User: What surface does this nanobody cover on ureidoglycolate lyase from Acetobacteraceae?

Target: MRSISLRAEAATAENVAPFGTLMGPTAPAPVIRSPFYGDRVALRKPGRFVADDTLEFTVATLERRPLRVVWMERHFLHTQSFFPLGGRPFLMVLAPPGDGELPVLEEARALIFDGSAGLMLHLGTWHEFPLALVDATSLIIAIRRDTARDLQHVQGNEARGPDLDKKDIAARLGVTISVDL

Starting binder: EVQLVESGGGVVQPGRSLRLSCAASGFDFRSYFMHWVRQAPGKGLEWIGNILFSILIRYNPSLKSLVTISRDDSTNTLYLQMNSLRAEDTAIYYCARSKNVSLYPPSDGGFAYWGKGTLVTVSS

Computed backbone of the complex, before any changes:
Amino acid sequence: MRSISLRAEAATAENVAPFGTLMGPTAPAPVIRSPFYGDRVALRKPGRFVADDTLEFTVATLERRPLRVVWMERHFLHTQSFFPLGGRPFLMVLAPPGDGELPVLEEARALIFDGSAGLMLHLGTWHEFPLALVDATSLIIAIRRDTARDLQHVQGNEARGPDLDKKDIAARLGVTISVDL
Amino acid sequence: EVQLVESGGGVVQPGRSLRLSCAASGFDFRSYFMHWVRQAPGKGLEWIGNILFSILIRYNPSLKSLVTISRDDSTNTLYLQMNSLRAEDTAIYYCARSKNVSLYPPSDGGFAYWGKGTLVTVSS
Repeated sequence: MRSISLRAEAATAENVAPFGTLMGPTAPAPVIRSPFYGDRVALRKPGRFVADDTLEFTVATLERRPLRVVWMERHFLHTQSFFPLGGRPFLMVLAPPGDGELPVLEEARALIFDGSAGLMLHLGTWHEFPLALVDATSLIIAIRRDTARDLQHVQGNEARGPDLDKKDIAARLGVTISVDL
Repeated sequence: EVQLVESGGGVVQPGRSLRLSCAASGFDFRSYFMHWVRQAPGKGLEWIGNILFSILIRYNPSLKSLVTISRDDSTNTLYLQMNSLRAEDTAIYYCARSKNVSLYPPSDGGFAYWGKGTLVTVSS
């Protein structure tokens, strides 16, 4: 396959589920009432953040870039999470966890998060770094400390570590990958 | 300068359908959530819904079954399709844009940019 175009879709709890958990007001989890605040506080626990080490919180400010996918990365030791600030949309290109060394691109999706909800990845989910759809889009990113460090060590246009597998997917698969809005 | 011009209003009989248009100019139309808002006689503003990229579409829950919002970014045009119109749908219909690119309508209904509105009268 030499050229792949992914049609962007609005993220929902259902279509996010193969890749991670939608983290927002409509998250698919029962309401838990506060014993202190009654009906004024409703909690949902749609998932557990999993990590084996110290987390960092990165604030990323994104400018638009071409809606092309070059790299995809995955993490094995933490459920990296992305939370929008300011109600601005962002795009995630995702492929589900798998046993292989490369993402299965036939299962990849391009999902638009509308700024009301974030995403907590499953262990092993392939993802491209978030794509801004509007300039000056900010996200809070929860990331494992050593994984954030390892991302700074580029070798052969890729990055690796115990919790990091960032690969040049376009080169390795010989494809041009784009997203249609 | 930002300009929003609604059209397509008029007198329609109950049960009929109507499509409103909003021609936009003076800004990067594709990059903004566009909103529809209406005001019935003697009533406050009622948010109808918004849209971005023809993908992210949200509706006021009380109106969701009655309306469809669409946009054509190649002609900078926003649309509102209304079906099964009722007398209570009589209102001035406005298209609106907030000051900043944001998902959320202003809580006070005070959008920064408005059209002049188009009147829809549902009457036998």

Advisor: It covers a patch made mostly of loops. With each chain numbered sequentially, the binder's CDR2 lies against target Glu9, Ala10, Pro89, Ile112, Asp114, Leu133 and Leu181, while CDR3 meets target Gly87, Asp114, Ser116 and Val134. All structures and outcomes here are computed predictions, not measurements.

User: Is the F33R, L56N, V101L candidate worse at binding than the start?

Advisor: Yes, it is predicted to be far worse. Binder Leu56 originally rests on target Ala10, Ile112 and Asp114, and binder Val101 on target Val134, while binder Phe33 is peripheral. Asparagine may suit that partly hydrophobic site poorly, but no reliable pose emerges to show this.

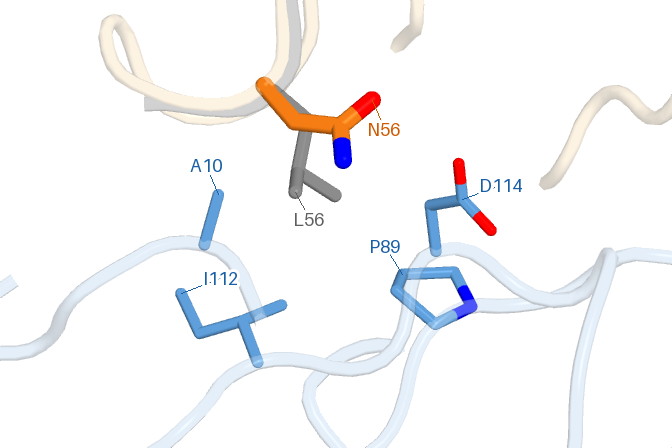
L56N on the earlier pose, with the old side chain gray, the new orange, and target Ala10, Pro89, Ile112 and Asp114 blue. Throughout, dashed lines are the polar contacts of just the one model drawn; the discussion ignores those that don't recur across predictions.

User: Do S102Q and L103R give the target a stronger partner?

Advisor: No, a far weaker one is predicted, with no dependable placement. Binder Leu103 has a backbone hydrogen bond to target Gly87, which binder Ser102 grazes. Longer side chains might crowd this close approach.

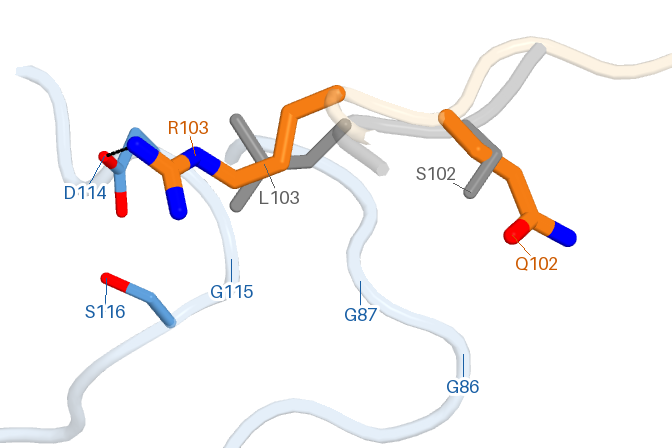
S102Q and L103R near target Gly86, Gly87, Asp114 and Ser116.

User: After F53P and I55L, does the binder attach better?

Advisor: No, it is expected to attach far less well. Binder Phe53 covers target Leu133 and Leu181, and binder Ile55 touches target Glu9, Ala10, Ile112 and Leu181. The new contacts are uncertain, but losing the ring and shifting the branch may spoil this hydrophobic fit.

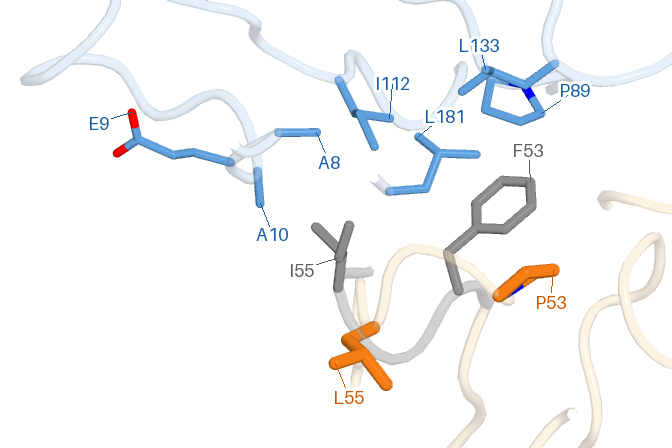
F53P and I55L on the earlier pose, near target Ala10, Ile112, Leu133 and Leu181.

User: Is the L52F, V101Y, Y104W candidate worse?

Advisor: No, its predicted binding is equivalent, so the start remains the running best. Binder Phe52 adds target Leu133 and Val134, but binder Phe53 loses that leucine. Binder Tyr101 keeps target Val134, while binder Trp104 keeps target Ser116 and loses Gly87. Gains and losses seem to cancel.

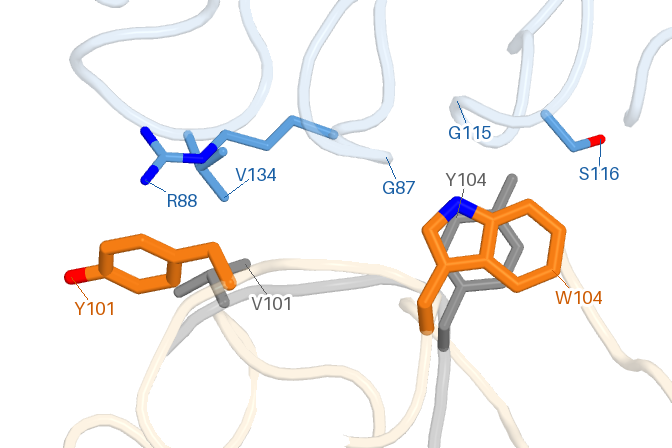
V101Y and Y104W near target Gly87, Ser116 and Val134.

User: Do R30I and S31D make a stronger partner?

Advisor: No, a far weaker one in the prediction, with no settled pose. Binder Arg30 only brushes target Leu181, as binder Ser31 does target Arg64 and Val134. Such light contacts do not explain the loss.

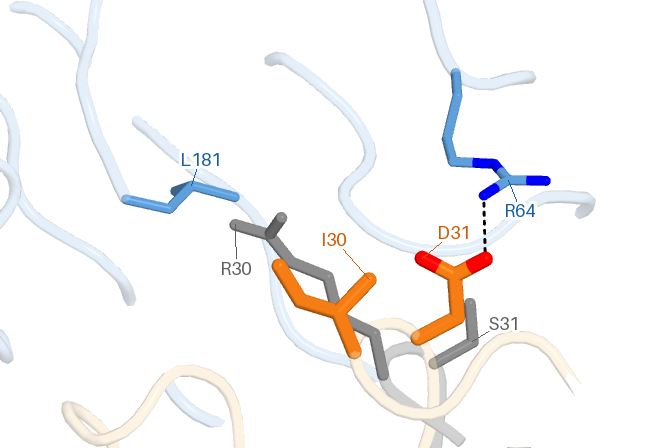
R30I and S31D near target Arg64 and Leu181.

User: Does it attach better after L56V and V101E?

Advisor: No, it is modelled to attach less well, and its placement is unclear. Valine may fall short of target Ala10 and Ile112, while glutamate puts charge where the binder meets the target's nonpolar Val134.

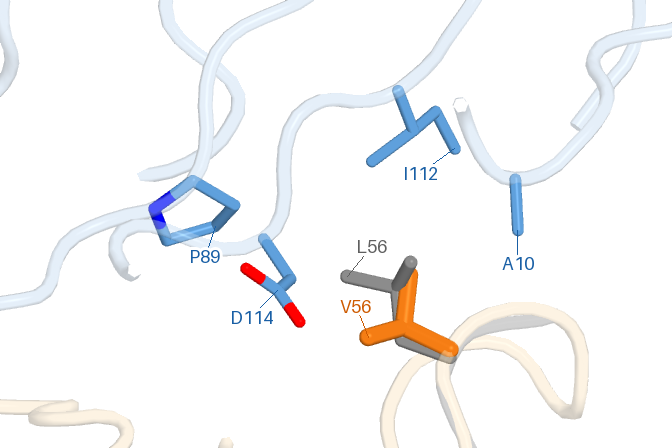
L56V near target Ala10, Ile112 and Asp114.

User: Is I55V alone worse?

Advisor: Yes, predicted binding is far worse. Removing one carbon leaves no trustworthy pose, suggesting that isoleucine's full reach matters among target Ala10, Ile112 and Leu181.

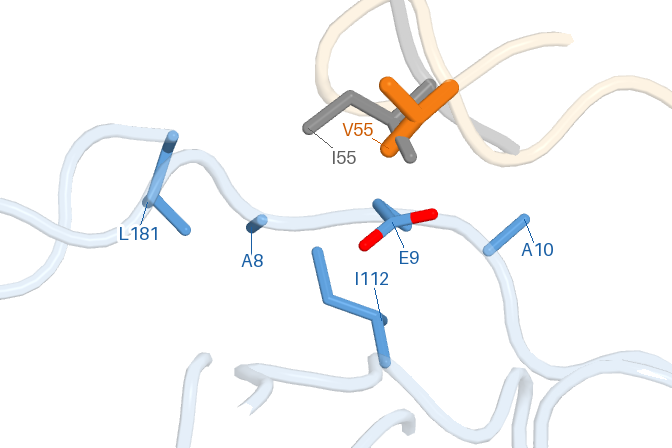
I55V near target Glu9, Ala10, Ile112 and Leu181.

User: Do L56W and S102D yield a stronger partner?

Advisor: No, a far weaker one is expected, with unresolved contacts. Tryptophan may overfill leucine's place against target Ile112, or aspartate may sit badly beside target Gly86 and Gly87.

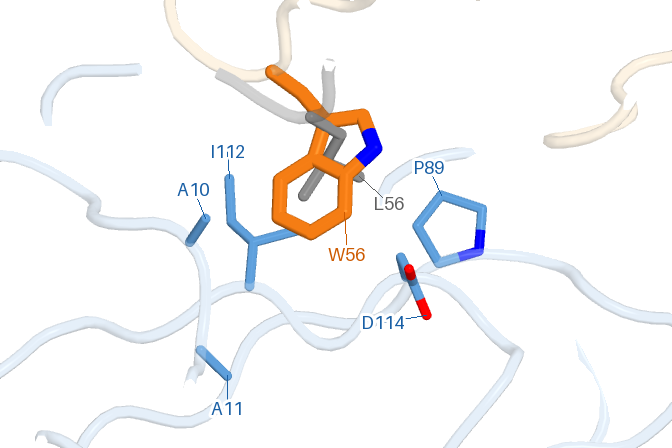
L56W near target Ala10, Ile112 and Asp114.

User: Does N100E improve attachment?

Advisor: Yes, it is predicted to attach better and becomes the running best. Binder Asn100 has no lasting contact, whereas glutamate forms a salt bridge with target Arg88. That charge pairing probably explains the gain.

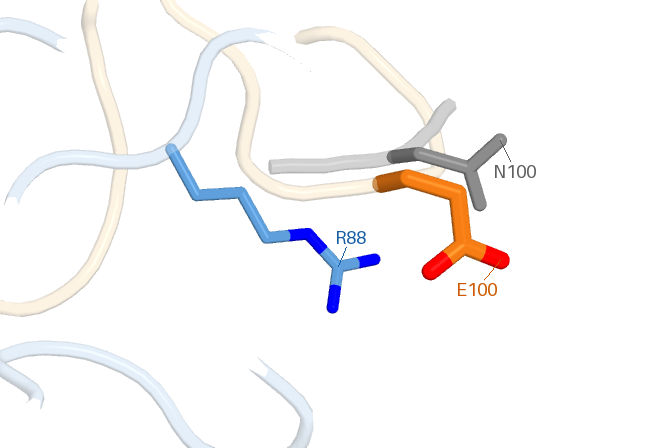
N100E near target Arg88.

User: Is adding R30I, E100Q and S102Q worse than the running best?

Advisor: Yes, far worse in predicted binding, with no convincing pose. Neutral glutamine cannot keep the salt bridge to target Arg88. Binder Ser102's hydrogen bond to the target's Gly86 backbone is also at risk, so no single edit takes the blame.

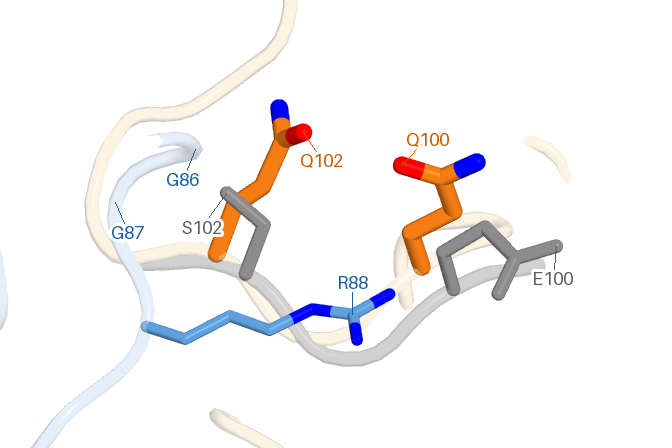
E100Q and S102Q near target Gly86, Gly87 and Arg88.

User: Do F53L and I55V give a stronger partner?

Advisor: No, a far weaker one is predicted, and it cannot be placed reliably. Both edits shrink side chains touching target Leu181, and the earlier result suggests I55V alone could suffice.

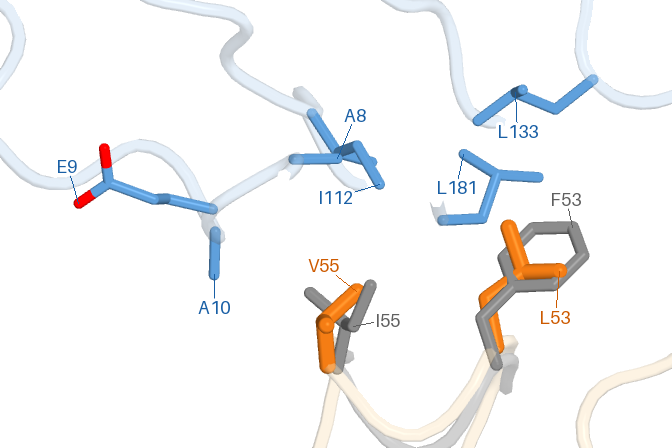
F53L and I55V near target Ile112, Leu133 and Leu181.

User: After F33S, F53M and L56F, does it attach better?

Advisor: No, modelled attachment is far poorer and the pose is doubtful. The side chains facing target Leu133 and Ile112 stay hydrophobic but change shape, which may matter, though losing the binder's Phe33 ring could contribute.

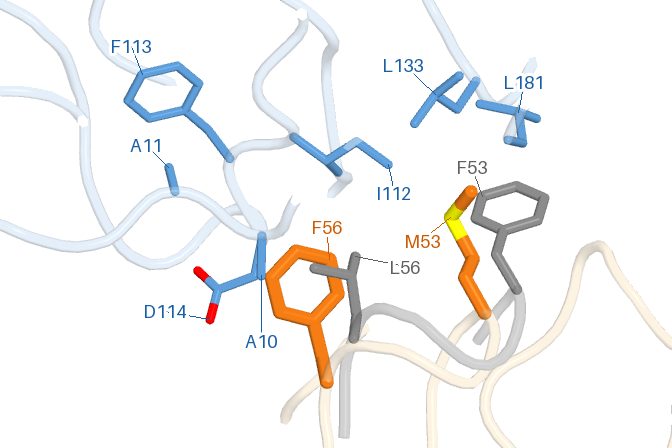
F53M and L56F near target Ala10, Ile112, Leu133 and Leu181.

User: Is Y104L worse?

Advisor: Yes, it is predicted to bind worse. Tyrosine leans on target Gly87, while leucine finds no steady partner. Binder Arg58 gains a hydrogen bond to target Ser116, but CDR3 loses those to target Gly86 and Arg88, apparently loosening the loop.

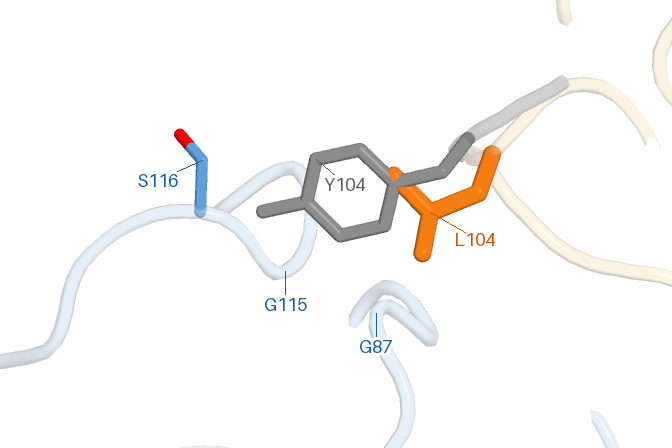
Y104L near target Gly87, Gly115 and Ser116.

User: Do S31D, S102G and Y104L make a stronger partner?

Advisor: Yes, a stronger one is predicted, and all three join N100E in the running best. Binder Asp31 settles against target Val134. Binder Leu104 takes over from its neighbour Leu103 the backbone hydrogen bond to target Gly87, and touches target Asp114 and Ser116. Glycine gives up serine's hydrogen bond but may let the loop rearrange to suit leucine, although no candidate isolates that effect.

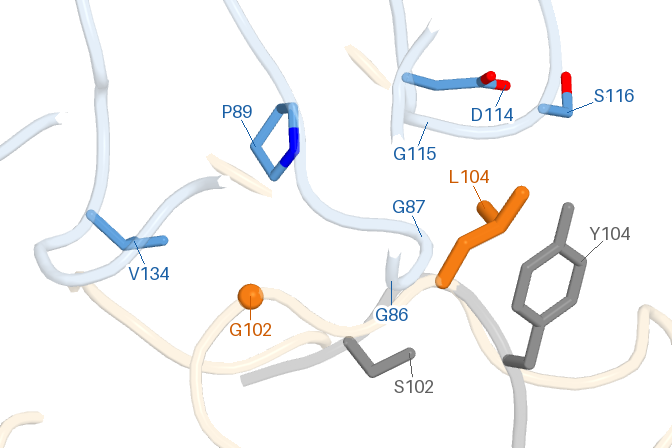
S102G and Y104L near target Gly87, Asp114 and Ser116.

User: Does it attach better after L56N, V101M and G102W?

Advisor: No, it is expected to attach far less well, with no clear pose. Asparagine may forfeit leucine's packing against target Ile112, and tryptophan may not fit where glycine skims target Gly87 through Pro89.

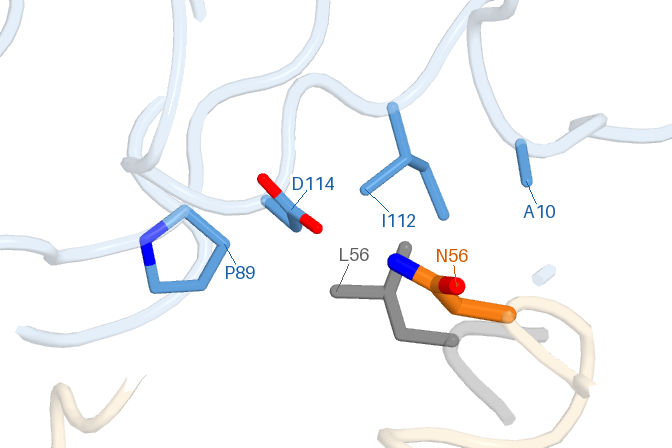
L56N near target Ala10, Ile112 and Asp114.

User: Is F53L alone worse?

Advisor: Yes, predicted binding is worse. Leucine keeps target Leu133 but cedes target Pro89 to binder Leu52, and binder Leu56 loses target Ala10. The broader ring seems to span this surface better.

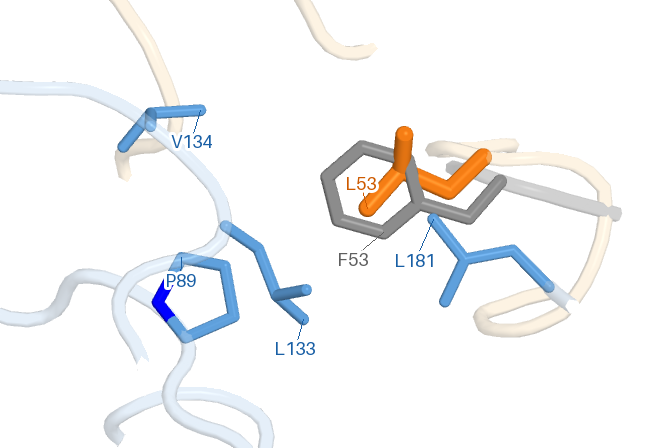
F53L near target Pro89, Leu133 and Leu181.

User: Do F33Y and V101P give a stronger partner?

Advisor: Yes, a stronger one is predicted, and both enter the running best. Binder Tyr33 now grazes target Asp114. Binder Pro101 loses valine's contact with target Val134 but keeps its backbone hydrogen bond to target Arg88, and binder Phe53 regains target Leu181. Proline may steady the loop, though either edit could be responsible.

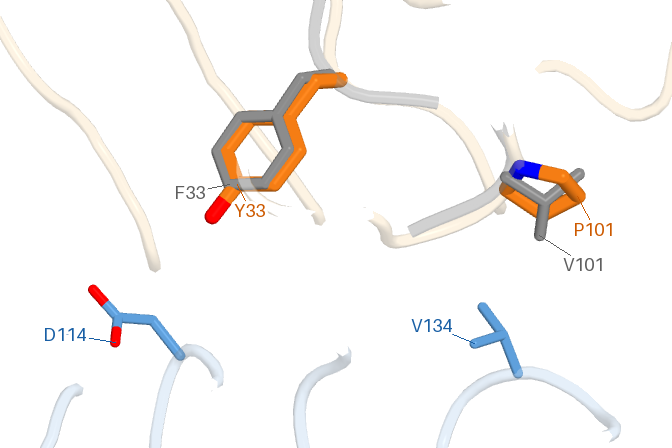
F33Y and V101P near target Asp114 and Val134.

User: After G102T, does it attach better?

Advisor: No, it is modelled to attach far less well. Of glycine's light contacts, threonine retains only target Gly87. Binder Asp31 loses target Val134 and binder Phe53 loses target Leu181, suggesting that a branched side chain here shifts the wider interface.

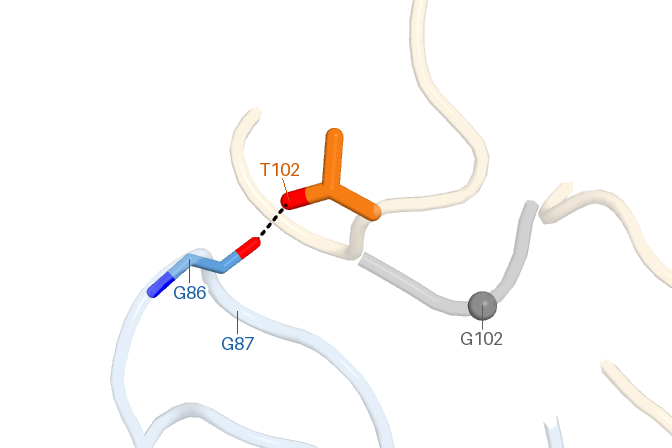
G102T near target Gly86 and Gly87, with the old binder laid onto the new pose.

User: Which design is best overall?

Advisor: The one carrying S31D, F33Y, N100E, V101P, S102G and Y104L, which is predicted to bind far better than the start, with a confidently modelled interface.

Final binder: EVQLVESGGGVVQPGRSLRLSCAASGFDFRDYYMHWVRQAPGKGLEWIGNILFSILIRYNPSLKSLVTISRDDSTNTLYLQMNSLRAEDTAIYYCARSKEPGLLPPSDGGFAYWGKGTLVTVSS

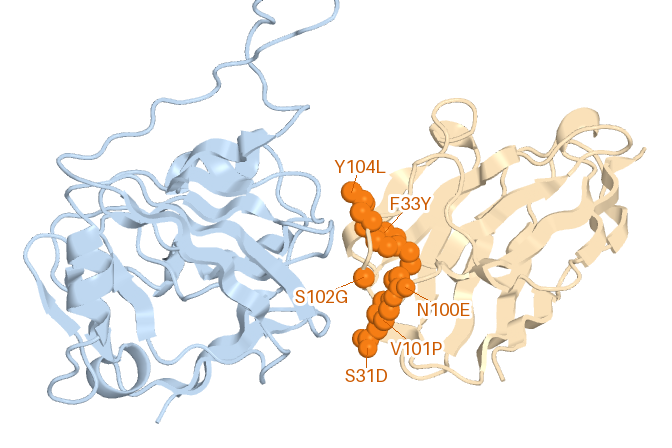
The final complex, with the target pale blue, the binder pale orange and the changed side chains as orange spheres.

User: What does this target want from a binder?

Advisor: The predictions favor closely fitting hydrophobic side chains in CDR2: Phe53 over target Pro89, Leu133 and Leu181, with binder Ile55 and Leu56 against target Ala10 and Ile112. They favor complementary charges nearby, chiefly binder Glu100 with target Arg88. The final model also pairs binder Asp31 with target Arg64 and binder Arg58 with target Asp114, though neither pair is tested alone. In CDR3 they favor Pro101, Gly102 and Leu104 together, with the loop's backbone bonding to target Gly87 and Arg88.

They disfavor shrinking binder Phe53 or Ile55 and adding bulk at binder position 102. Replacing binder Leu56 or neutralizing binder Glu100 also looks risky, although that evidence comes from combined edits.